# Designing a nanobody against a Bacillales SmpA/OmlA lipoprotein

The target is a lipoprotein SmpA/OmlA domain-containing protein from Bacillales.

Target sequence: MKAWVKLLFTLVLVFSLTACDKAFDGEKWSENPEERGSMMGSLQKKHELKGMTEDEIVELLGEPSSKQEEEEERQFVYYLGRASLGVDDSLLRLYFSEDGIVESYRITND

Starting nanobody (numbered sequentially, not by an antibody scheme): QVQLVESGGGLVQVGGSLRLSCVVSGSVRSIDLVGWYRQAPGKRREMVADIIGRHFILYAGSVKGRFTISRDNAKKTSYLQMNNVKPEDTGVYYCRLLGSRDYWGQGTQVTVSS

The two are predicted to dock like this:
């Protein structure tokens, strides 16, 4: 396979990924909740959310839109804006372990 | 200027029902992200129910199945239907609107008596 074909394929792939994502910016995240979904790709590339504490998440993303405080269902929920073309909204849900670190997270549409 | 006014609080017997209302006024186009919080004496304010999207509602575990949050964007009013109330539901209930910042009402007292 010719080197310029590999480079072109790599460039198209990288361009497609970056063209779909807006760069994560804490100020824009805070000021423009409707645009948060577009920053998720960049956010996930820049930060390993698994293993972060509640305080580290708040420092990074600000106060959650809502949170569940029950020990077995402890989670932060961030509103991410309207899902594309749908009537549903996009949400970032962060689940914390008993030790107070992000154990898993999901982007859900409801 | 945004203002939230709660109403419908009062005395209710254990096992009874009560409906709280929150009317939002001022420069507000919608109340898409609205919630209800409560504070009992000596405790911190806690979430009771939050509407965080068109179809996503988060309830505190202690009220699931008993309380229902709703909203009417045309009237800019949120409701909290409280059914099968318990003594631990006693407290001041606050309406919350999430926008560029949180807006809060002054609260309405709910007292559950035996």
């Amino acid at each position: 396979m010719k080197a310029w074909v590999k480079l072109l394929f790599t460039l198209v792939l990288v361009f497609s990924l970056t063209a779909c994502d807006k760069a994560f910016d804490g100020e824009k995240w805070s000021e423009n909740p409707e645009e948060r979904g577009s920053m998720m790709g960049s956010l996930q590339k820049k930060h390993e959310l698994k293993g972060m504490t509640e305080d580290e998440i708040v420092e990074l993303l600000g106060e959650p839109s809502s949170k569940q405080e029950e020990e077995e269902e402890r989670q932060f929920v961030y509103y991410l804006g309207r899902a594309s073309l749908g009537v549903d909204d996009s949400l970032l849900r962060l689940y914390f372990s008993e030790d107070g670190i992000v154990e898993s997270y999901r982007i859900t549409n409801d | 200027q945004v203002q939230l006014v709660e109403s419908g609080g009062g005395l209710v017997q254990v096992g009874g029902s009560l409906r709280l209302s929150c009317v939002v006024s001022g420069s507000v186009r919608s109340i898409d992200l609205v919630g209800w919080y409560r504070q009992a004496p000596g405790k911190r304010r806690e979430m009771v129910a939050d509407i965080i999207g068109r179809h996503f509602i988060l309830y505190a575990g202690s009220v699931k199945g008993r309380f229902t949050i709703s909203r009417d964007n045309a009237k800019k009013t949120s409701y909290l239907q409280m059914n099968n109330v318990k003594p631990e539901d006693t407290g001041v209930y606050y309406c919350r609107l999430l926008g560029s910042r949180d807006y809060w009402g002054q609260g309405t007292q709910v007292t559950v008596s035996s």

All the structures and binding outcomes here are computed predictions, not measurements.

## Design 1: G53R

Variant G53R is predicted to be strongly affinity-lowering. The binder's G53, in CDR2, only grazes target D89, and with arginine there the complex has no reliable pose. An arginine near an aspartate sounds attractive, but a spot occupied by glycine may have no room for a long side chain.

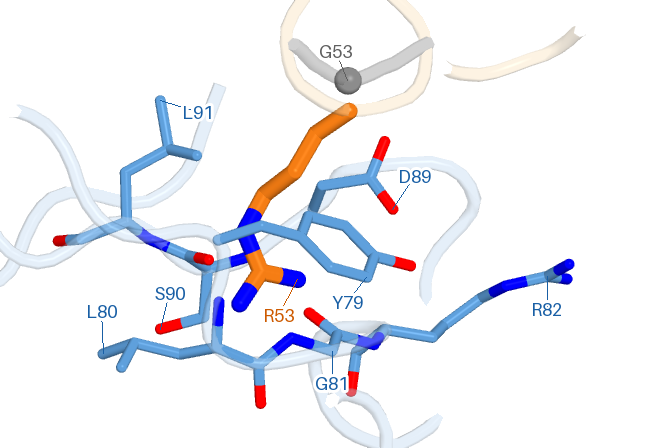
G53R laid onto the earlier pose near target Y79, R82 and D89, with the old side chain in gray, the new one in orange and target residues in blue. Dashes in these pictures mark polar contacts in a single prediction; some don't hold up in repeat predictions, and the text doesn't count them.

## Design 2: G53I and R96Q

G53I and R96Q together yield a much looser predicted binder, again without a dependable pose. Isoleucine puts a branched side chain at position 53, while glutamine replaces the CDR3 arginine that hydrogen-bonds to the backbone of target S65. Either substitution could be responsible.

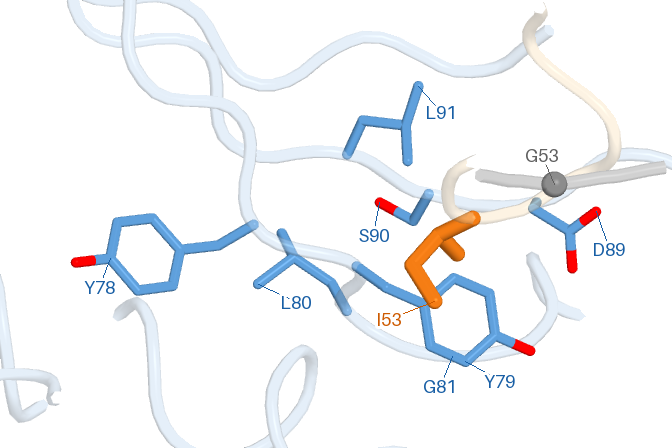
G53I laid onto the earlier pose, with target Y79, D89 and L91.

## Design 3: L58I

Following L58I, the complex shows severely impaired predicted binding. The binder's L58, in CDR2, rests against target K67 and Q68, and the isoleucine version cannot be placed with confidence. Isoleucine branches closer to the backbone, which may fit poorly against this target strand, though the contacts don't explain so large a drop.

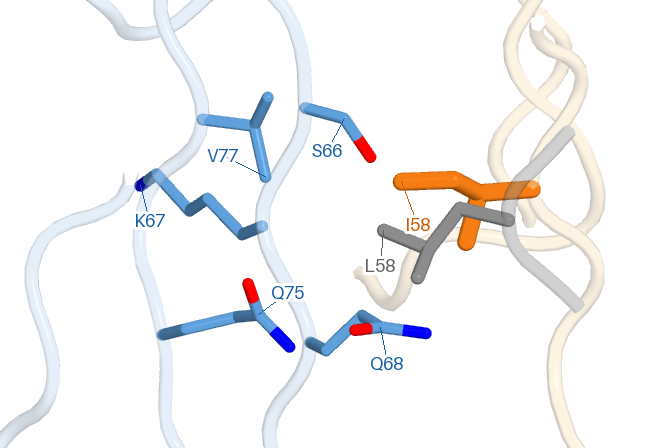
L58I, with target S66, K67 and Q68.

## Design 4: L33V

If I had to sum up the prediction for L33V in a word, it'd be "better". Leucine at this CDR1 position leans on target Y79, whereas the shorter valine sits against S65. The binder's D32 takes over the Y79 contact, and its R54 gains a salt bridge to target D89.

The smaller side chain seems to let the loops settle differently, at the cost of bringing binder D32 near the like-charged target E34 and parting binder L58 from target K67. This becomes the working design.

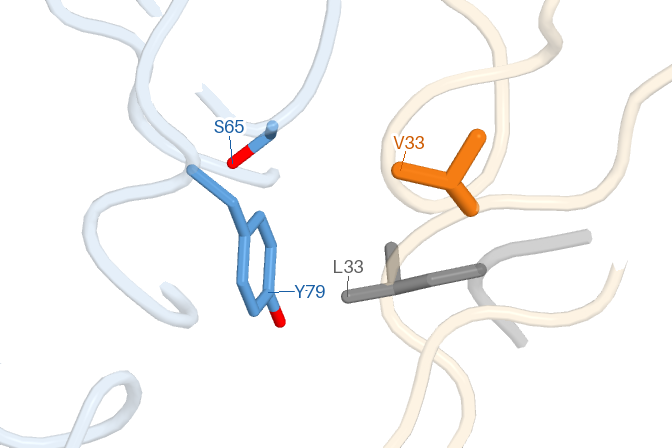
L33V, with target S65 and Y79.

## Design 5: G53A

G53A modifies the binder by a single methyl group, and its predicted affinity falls. Glycine only skims target Y79 and D89, while alanine presses on Y79. The binder's D32 loses its own contact with that ring, and its I52 shifts from target S66 to S65. Together with the arginine result, this suggests that position 53 is best left without a side chain.

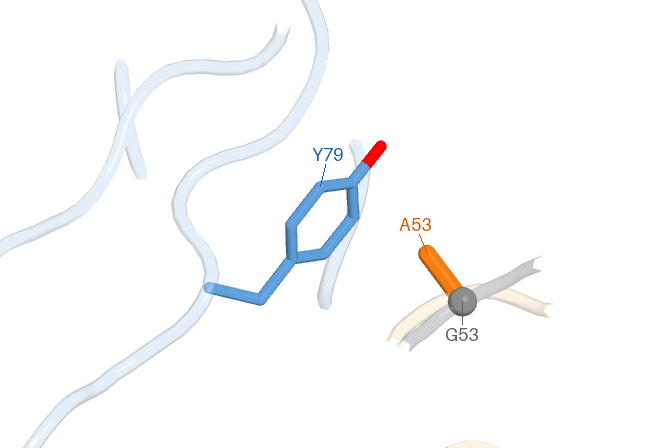
G53A beside target Y79, with the old binder laid onto the new pose.

## Design 6: V33S and F56T

Relative to the working design, V33S with F56T is predicted to bind better. Serine keeps valine's contact with target S65 and adds a hydrogen bond to its backbone. In CDR2, phenylalanine lay across target L91, R93 and D110. Threonine keeps the D110 contact and hydrogen-bonds to D89 through both backbone and side chain.

The binder's D32 also leaves target Y79 and E34 for a salt bridge with R36 and a hydrogen bond to S65. Small hydroxyl side chains appear to suit this polar surface, though neither substitution can be credited alone. Both carry forward.

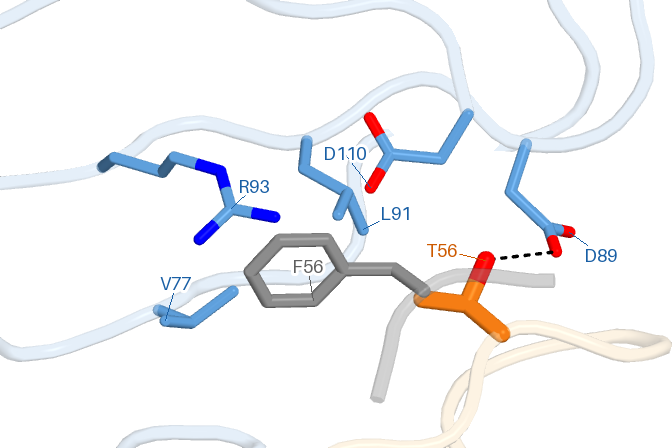
F56T, with target D89, L91, R93 and D110.

## Design 7: S100E

Variant S100E is classed as affinity-preserving in the prediction. The binder's S100, in CDR3, just brushes target S30 and E31, and glutamate brushes only S30. With so little contact either way, the added charge probably has little to act on. The working design keeps serine.

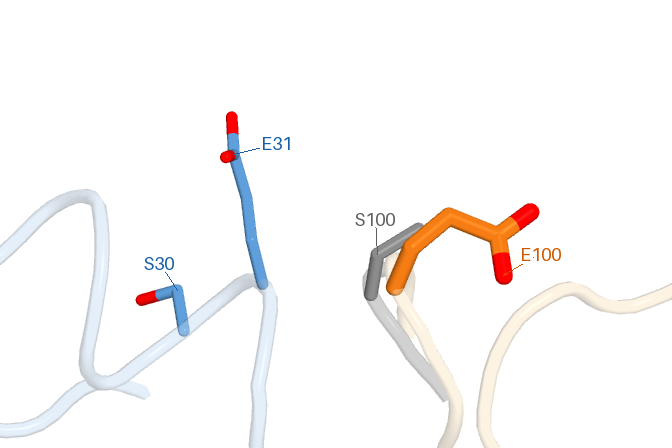
S100E, with target S30 and E31.

## Design 8: D50G

D50G, applied to this binder, is expected to loosen its hold on the target drastically. The binder's D50, in CDR2, sits against target S66 and hydrogen-bonds to it. Glycine removes the side chain and leaves no trustworthy pose, which suggests that the aspartate is an anchor.

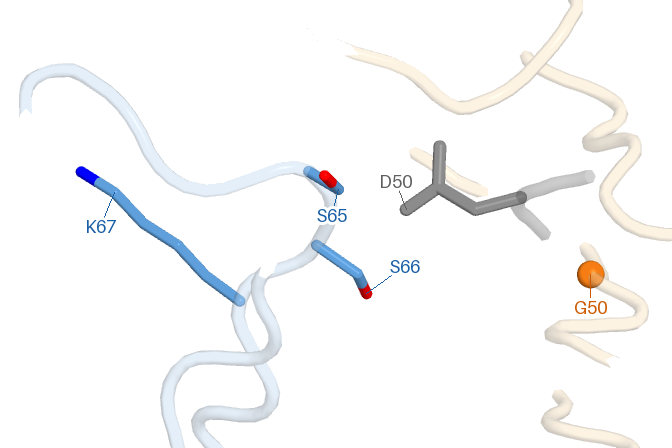
D50G, with target S65, S66 and K67.

## Design 9: S30T and Y59D

Following S30T and Y59D, modelled binding is badly impaired. The binder's S30, in CDR1, lies against target P33, but threonine makes no lasting contact. At CDR2 position 59, tyrosine only grazes target Q68, and aspartate grazes Q68 and the like-charged E70.

The binder's D32 also loses its bonds to target R36 and S65, and its R96 lets go of the S65 backbone. Those losses may explain the drop, but they can't be pinned on one substitution.

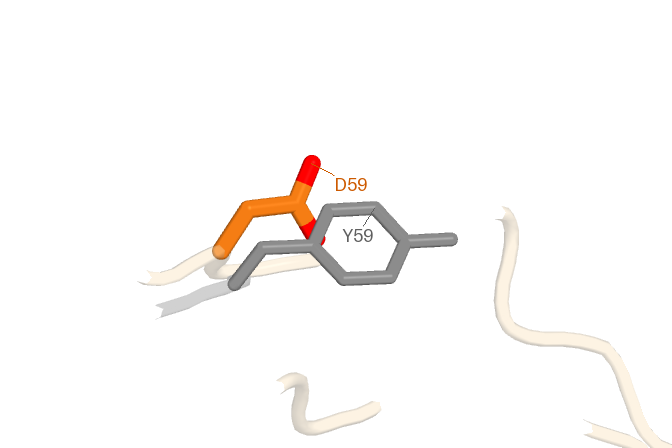
Y59D, with no target residue close enough to be drawn.

## Design 10: S33A and Y59P

My short summary of the prediction for S33A with Y59P is "much worse". No convincing pose emerges. Alanine lacks the hydroxyl that lets binder S33 hydrogen-bond to the backbone of target S65. Proline removes a backbone NH and restricts the chain near target Q68. Either could unsettle the interface.

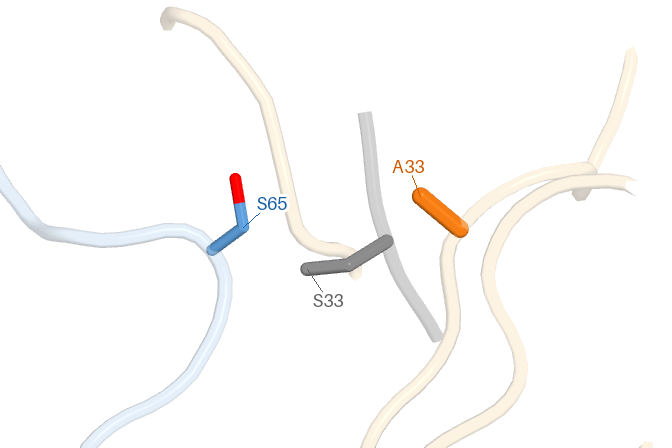
S33A laid onto the earlier pose, with target S65.

## Design 11: S30N and D102P

With S30N and D102P, the binder's predicted affinity rises. At binder position 30, serine's contact with target P33 gives way to a hydrogen bond from asparagine to the backbone of target E31. In CDR3, D102 sat against target E63, one negative charge beside another, while proline makes no persistent contact.

The binder's R96 now forms a salt bridge with E63, and its S100 settles against target E31. Removing the aspartate plausibly relieves repulsion and frees the arginine to pair with E63, although the two substitutions are not tested separately. Both join the working design.

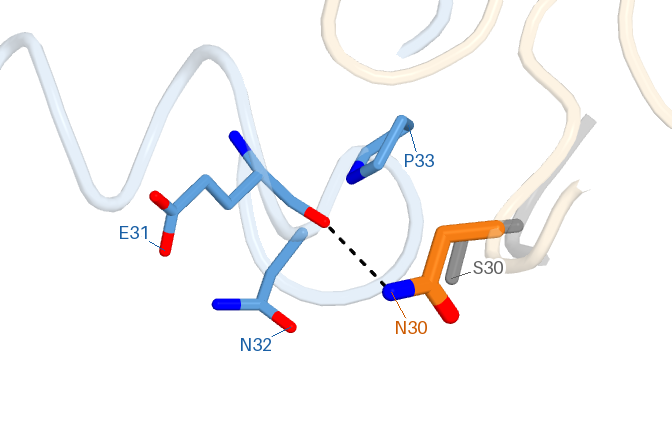
S30N, with target E31, N32 and P33.

## Design 12: D32Y and G53N

Compared with the working design, D32Y with G53N probably binds far worse. The binder's D32 has a salt bridge to target R36 and a hydrogen bond to S65. Tyrosine still hydrogen-bonds to R36 and touches P33 and Y79, but it gives up the charge pairing and the S65 contact. Asparagine at position 53 leans on target Y79 and hydrogen-bonds to it.

Meanwhile, binder N30 loses its bond to target E31, and binder I52 slips off S66. The new contacts around Y79 seem a poor trade for those lost.

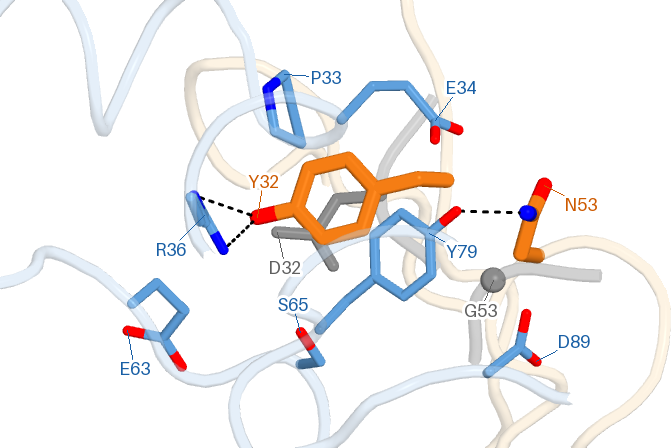
D32Y and G53N, with target P33, R36, S65 and Y79.

## Design 13: I52M and L98Y

The variant carrying I52M and L98Y is computed to be strongly affinity-lowering. The binder's I52, in CDR2, nestles among target S65, S66, V77 and Y79, and methionine keeps all but Y79. In CDR3, L98 rests on target E63, while tyrosine spreads over E63, P64 and S65 and hydrogen-bonds to the E63 backbone.

However, binder R96 loses its salt bridge to E63. The larger ring may crowd that pairing, though the methionine could be just as costly.

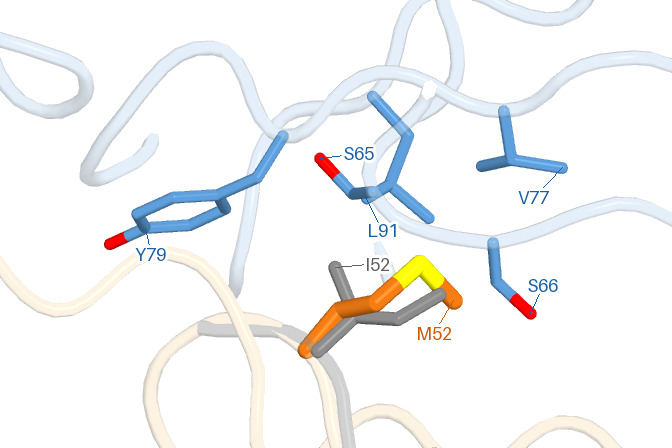
I52M, with target S65, S66, V77 and Y79.

## Design 14: H55P and Y59W

H55P and Y59W yield a far looser binder in the model. The binder's H55, in CDR2, touches target D88 and hydrogen-bonds to D89 through its own backbone and to the backbone of D110. Proline, which has no backbone NH to donate, is left skimming D89.

In this working design, binder Y59 makes a backbone hydrogen bond to target Q68, but tryptophan only brushes Q68 and E70. CDR1 also loses its hold on target E31, P33 and R36, so the disruption seems to spread well beyond CDR2.

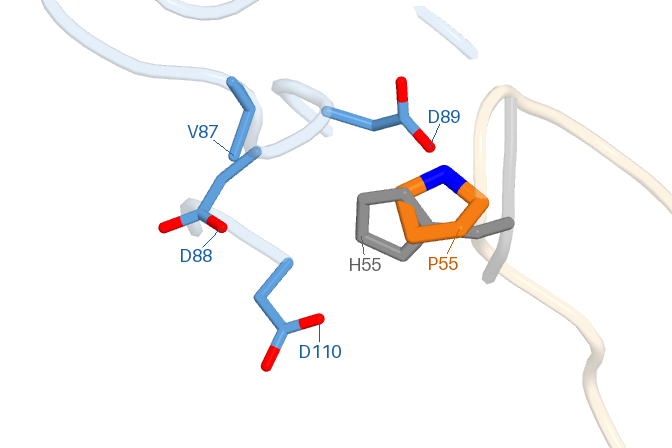
H55P, with target D88, D89 and D110.

## Design 15: H55S

Following H55S, the complex shows essentially unchanged predicted binding. Serine drops histidine's contacts with target D88 and D110, but it keeps the backbone hydrogen bond to D89 and adds one from its hydroxyl. The histidine ring therefore looks dispensable as long as D89 stays engaged. The working design retains H55.

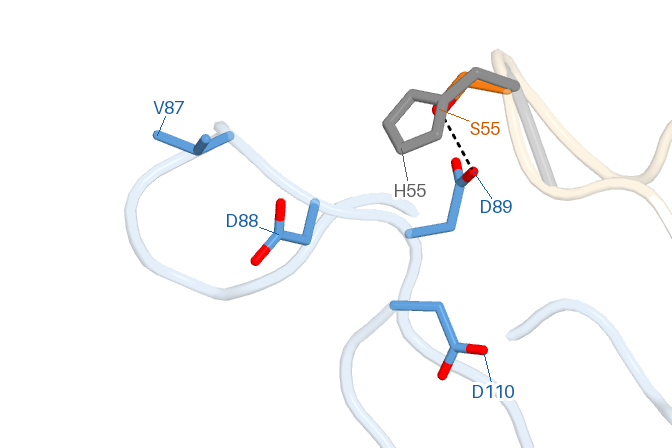
H55S, with target D88, D89 and D110.

## Design 16: R96K and S100P

If I had to sum up R96K with S100P, the prediction would be "far worse". The binder's R96 pairs with target E63 and hydrogen-bonds to the backbone of P64 and S65. Lysine keeps the charge but holds no stable contact, perhaps because it lacks arginine's broad, forked hydrogen-bonding group.

Proline at position 100 touches target S30 instead of E31, and CDR1 loses its contacts with target E31, P33 and R36. The proline could therefore share the responsibility.

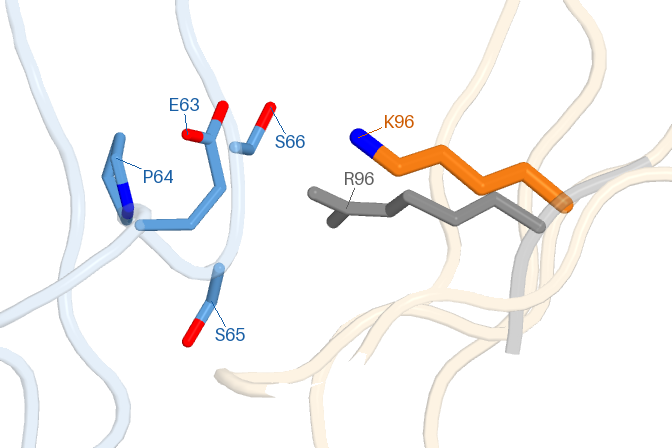
R96K, with target E63, P64 and S65.

## Design 17: S33D

Through S33D the binder gains a negative charge, and its predicted affinity falls steeply. Serine fits against target S65 and hydrogen-bonds to its backbone, while aspartate finds no lasting partner. The neighbouring binder residues suffer too: N30 loses target E31, and D32 loses P33 and R36.

Leucine, valine and serine all make contact from this position, so charge is a likelier problem than size, especially next to the binder's own D32.

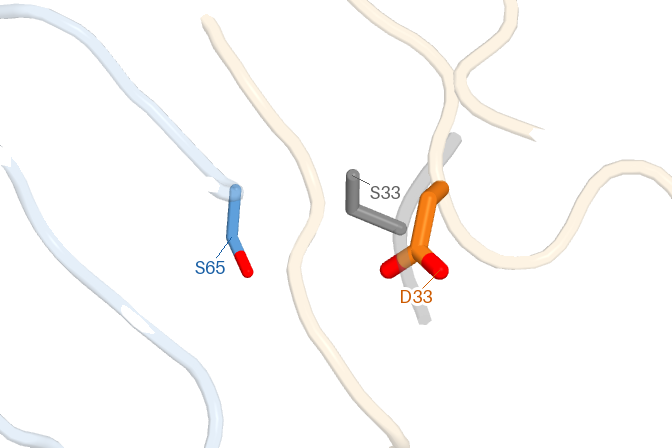
S33D, with target S65.

## Design 18: I52Y and T56L

Relative to the working design, I52Y with T56L is expected to bind much worse, and it has no well-defined pose. Tyrosine may be too large for the space that binder I52 fills among target S65, S66, V77 and Y79. The binder's T56 touches target D89, L91 and D110, and leucine cannot reproduce its side-chain hydrogen bond to D89. The two effects can't be separated here.

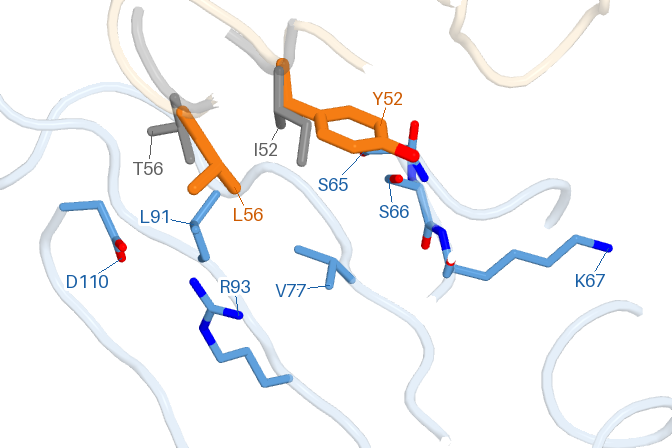
I52Y and T56L laid onto the earlier pose, with target S66, V77, L91 and D110.

## Design 19: R96M and L98I

The R96M and L98I variant is predicted to lower affinity sharply. Methionine only grazes target S65, giving up arginine's salt bridge to E63 and its hydrogen bonds to the P64 and S65 backbone. Isoleucine keeps leucine's contact with E63 and adds S65, while binder Y59 loses its backbone bond to target Q68. The missing arginine is the likelier cause, though it is never replaced on its own.

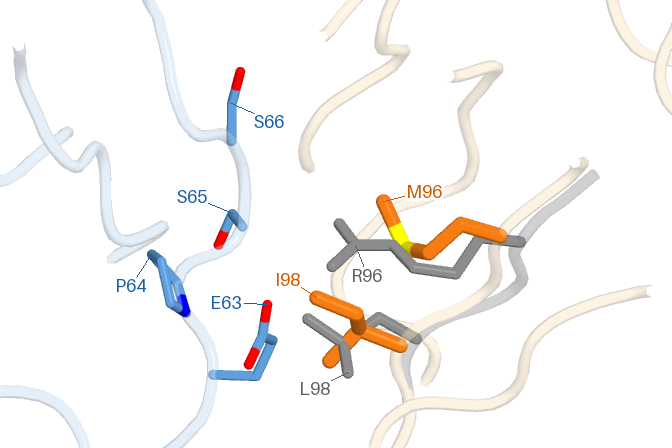
L98I and R96M, with target E63, P64 and S65.

## The best design

The best overall is design 11, which is predicted to bind far better than the starting nanobody, with a confidently modelled interface. It differs from the start by S30N, L33S (by way of valine), F56T and D102P.

Final sequence: QVQLVESGGGLVQVGGSLRLSCVVSGSVRNIDSVGWYRQAPGKRREMVADIIGRHTILYAGSVKGRFTISRDNAKKTSYLQMNNVKPEDTGVYYCRLLGSRPYWGQGTQVTVSS

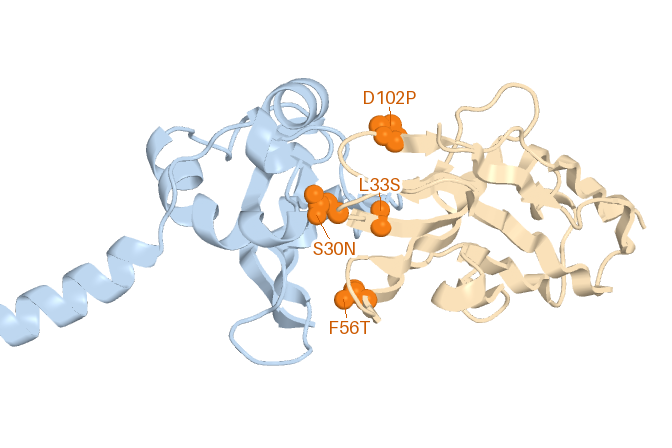
The whole final complex, with the target in pale blue, the binder in pale orange and the side chains that differ from the start as orange spheres.

## What this target wants

The predictions favor a binder that meets the target's E63–Q68 stretch with well-placed polar groups. That means a small, uncharged hydrogen-bonding serine at binder position 33 for target S65, aspartate at 50 for S66, and arginine at 96 for E63 and the adjoining backbone. In CDR1, aspartate at 32 pairs with target R36, and asparagine at 30 reaches the E31 backbone.

In CDR2, the models favor isoleucine at 52 against target V77 and Y79, glycine at 53 and leucine at 58. Target D89 is met by threonine at 56 and by the backbone of residues 54 to 56. There is some freedom at 55, which accepts serine, and at CDR3 position 100, which accepts glutamate.

The predictions argue against a side chain at 53, a negative charge at 33, isoleucine at 58 and stripping the side chain from 50. Evidence from paired substitutions, which is less certain, also discourages an acid at 102 beside target E63, proline at 55, aromatic rings at 32, 52 or 98, and replacing Y59 or R96.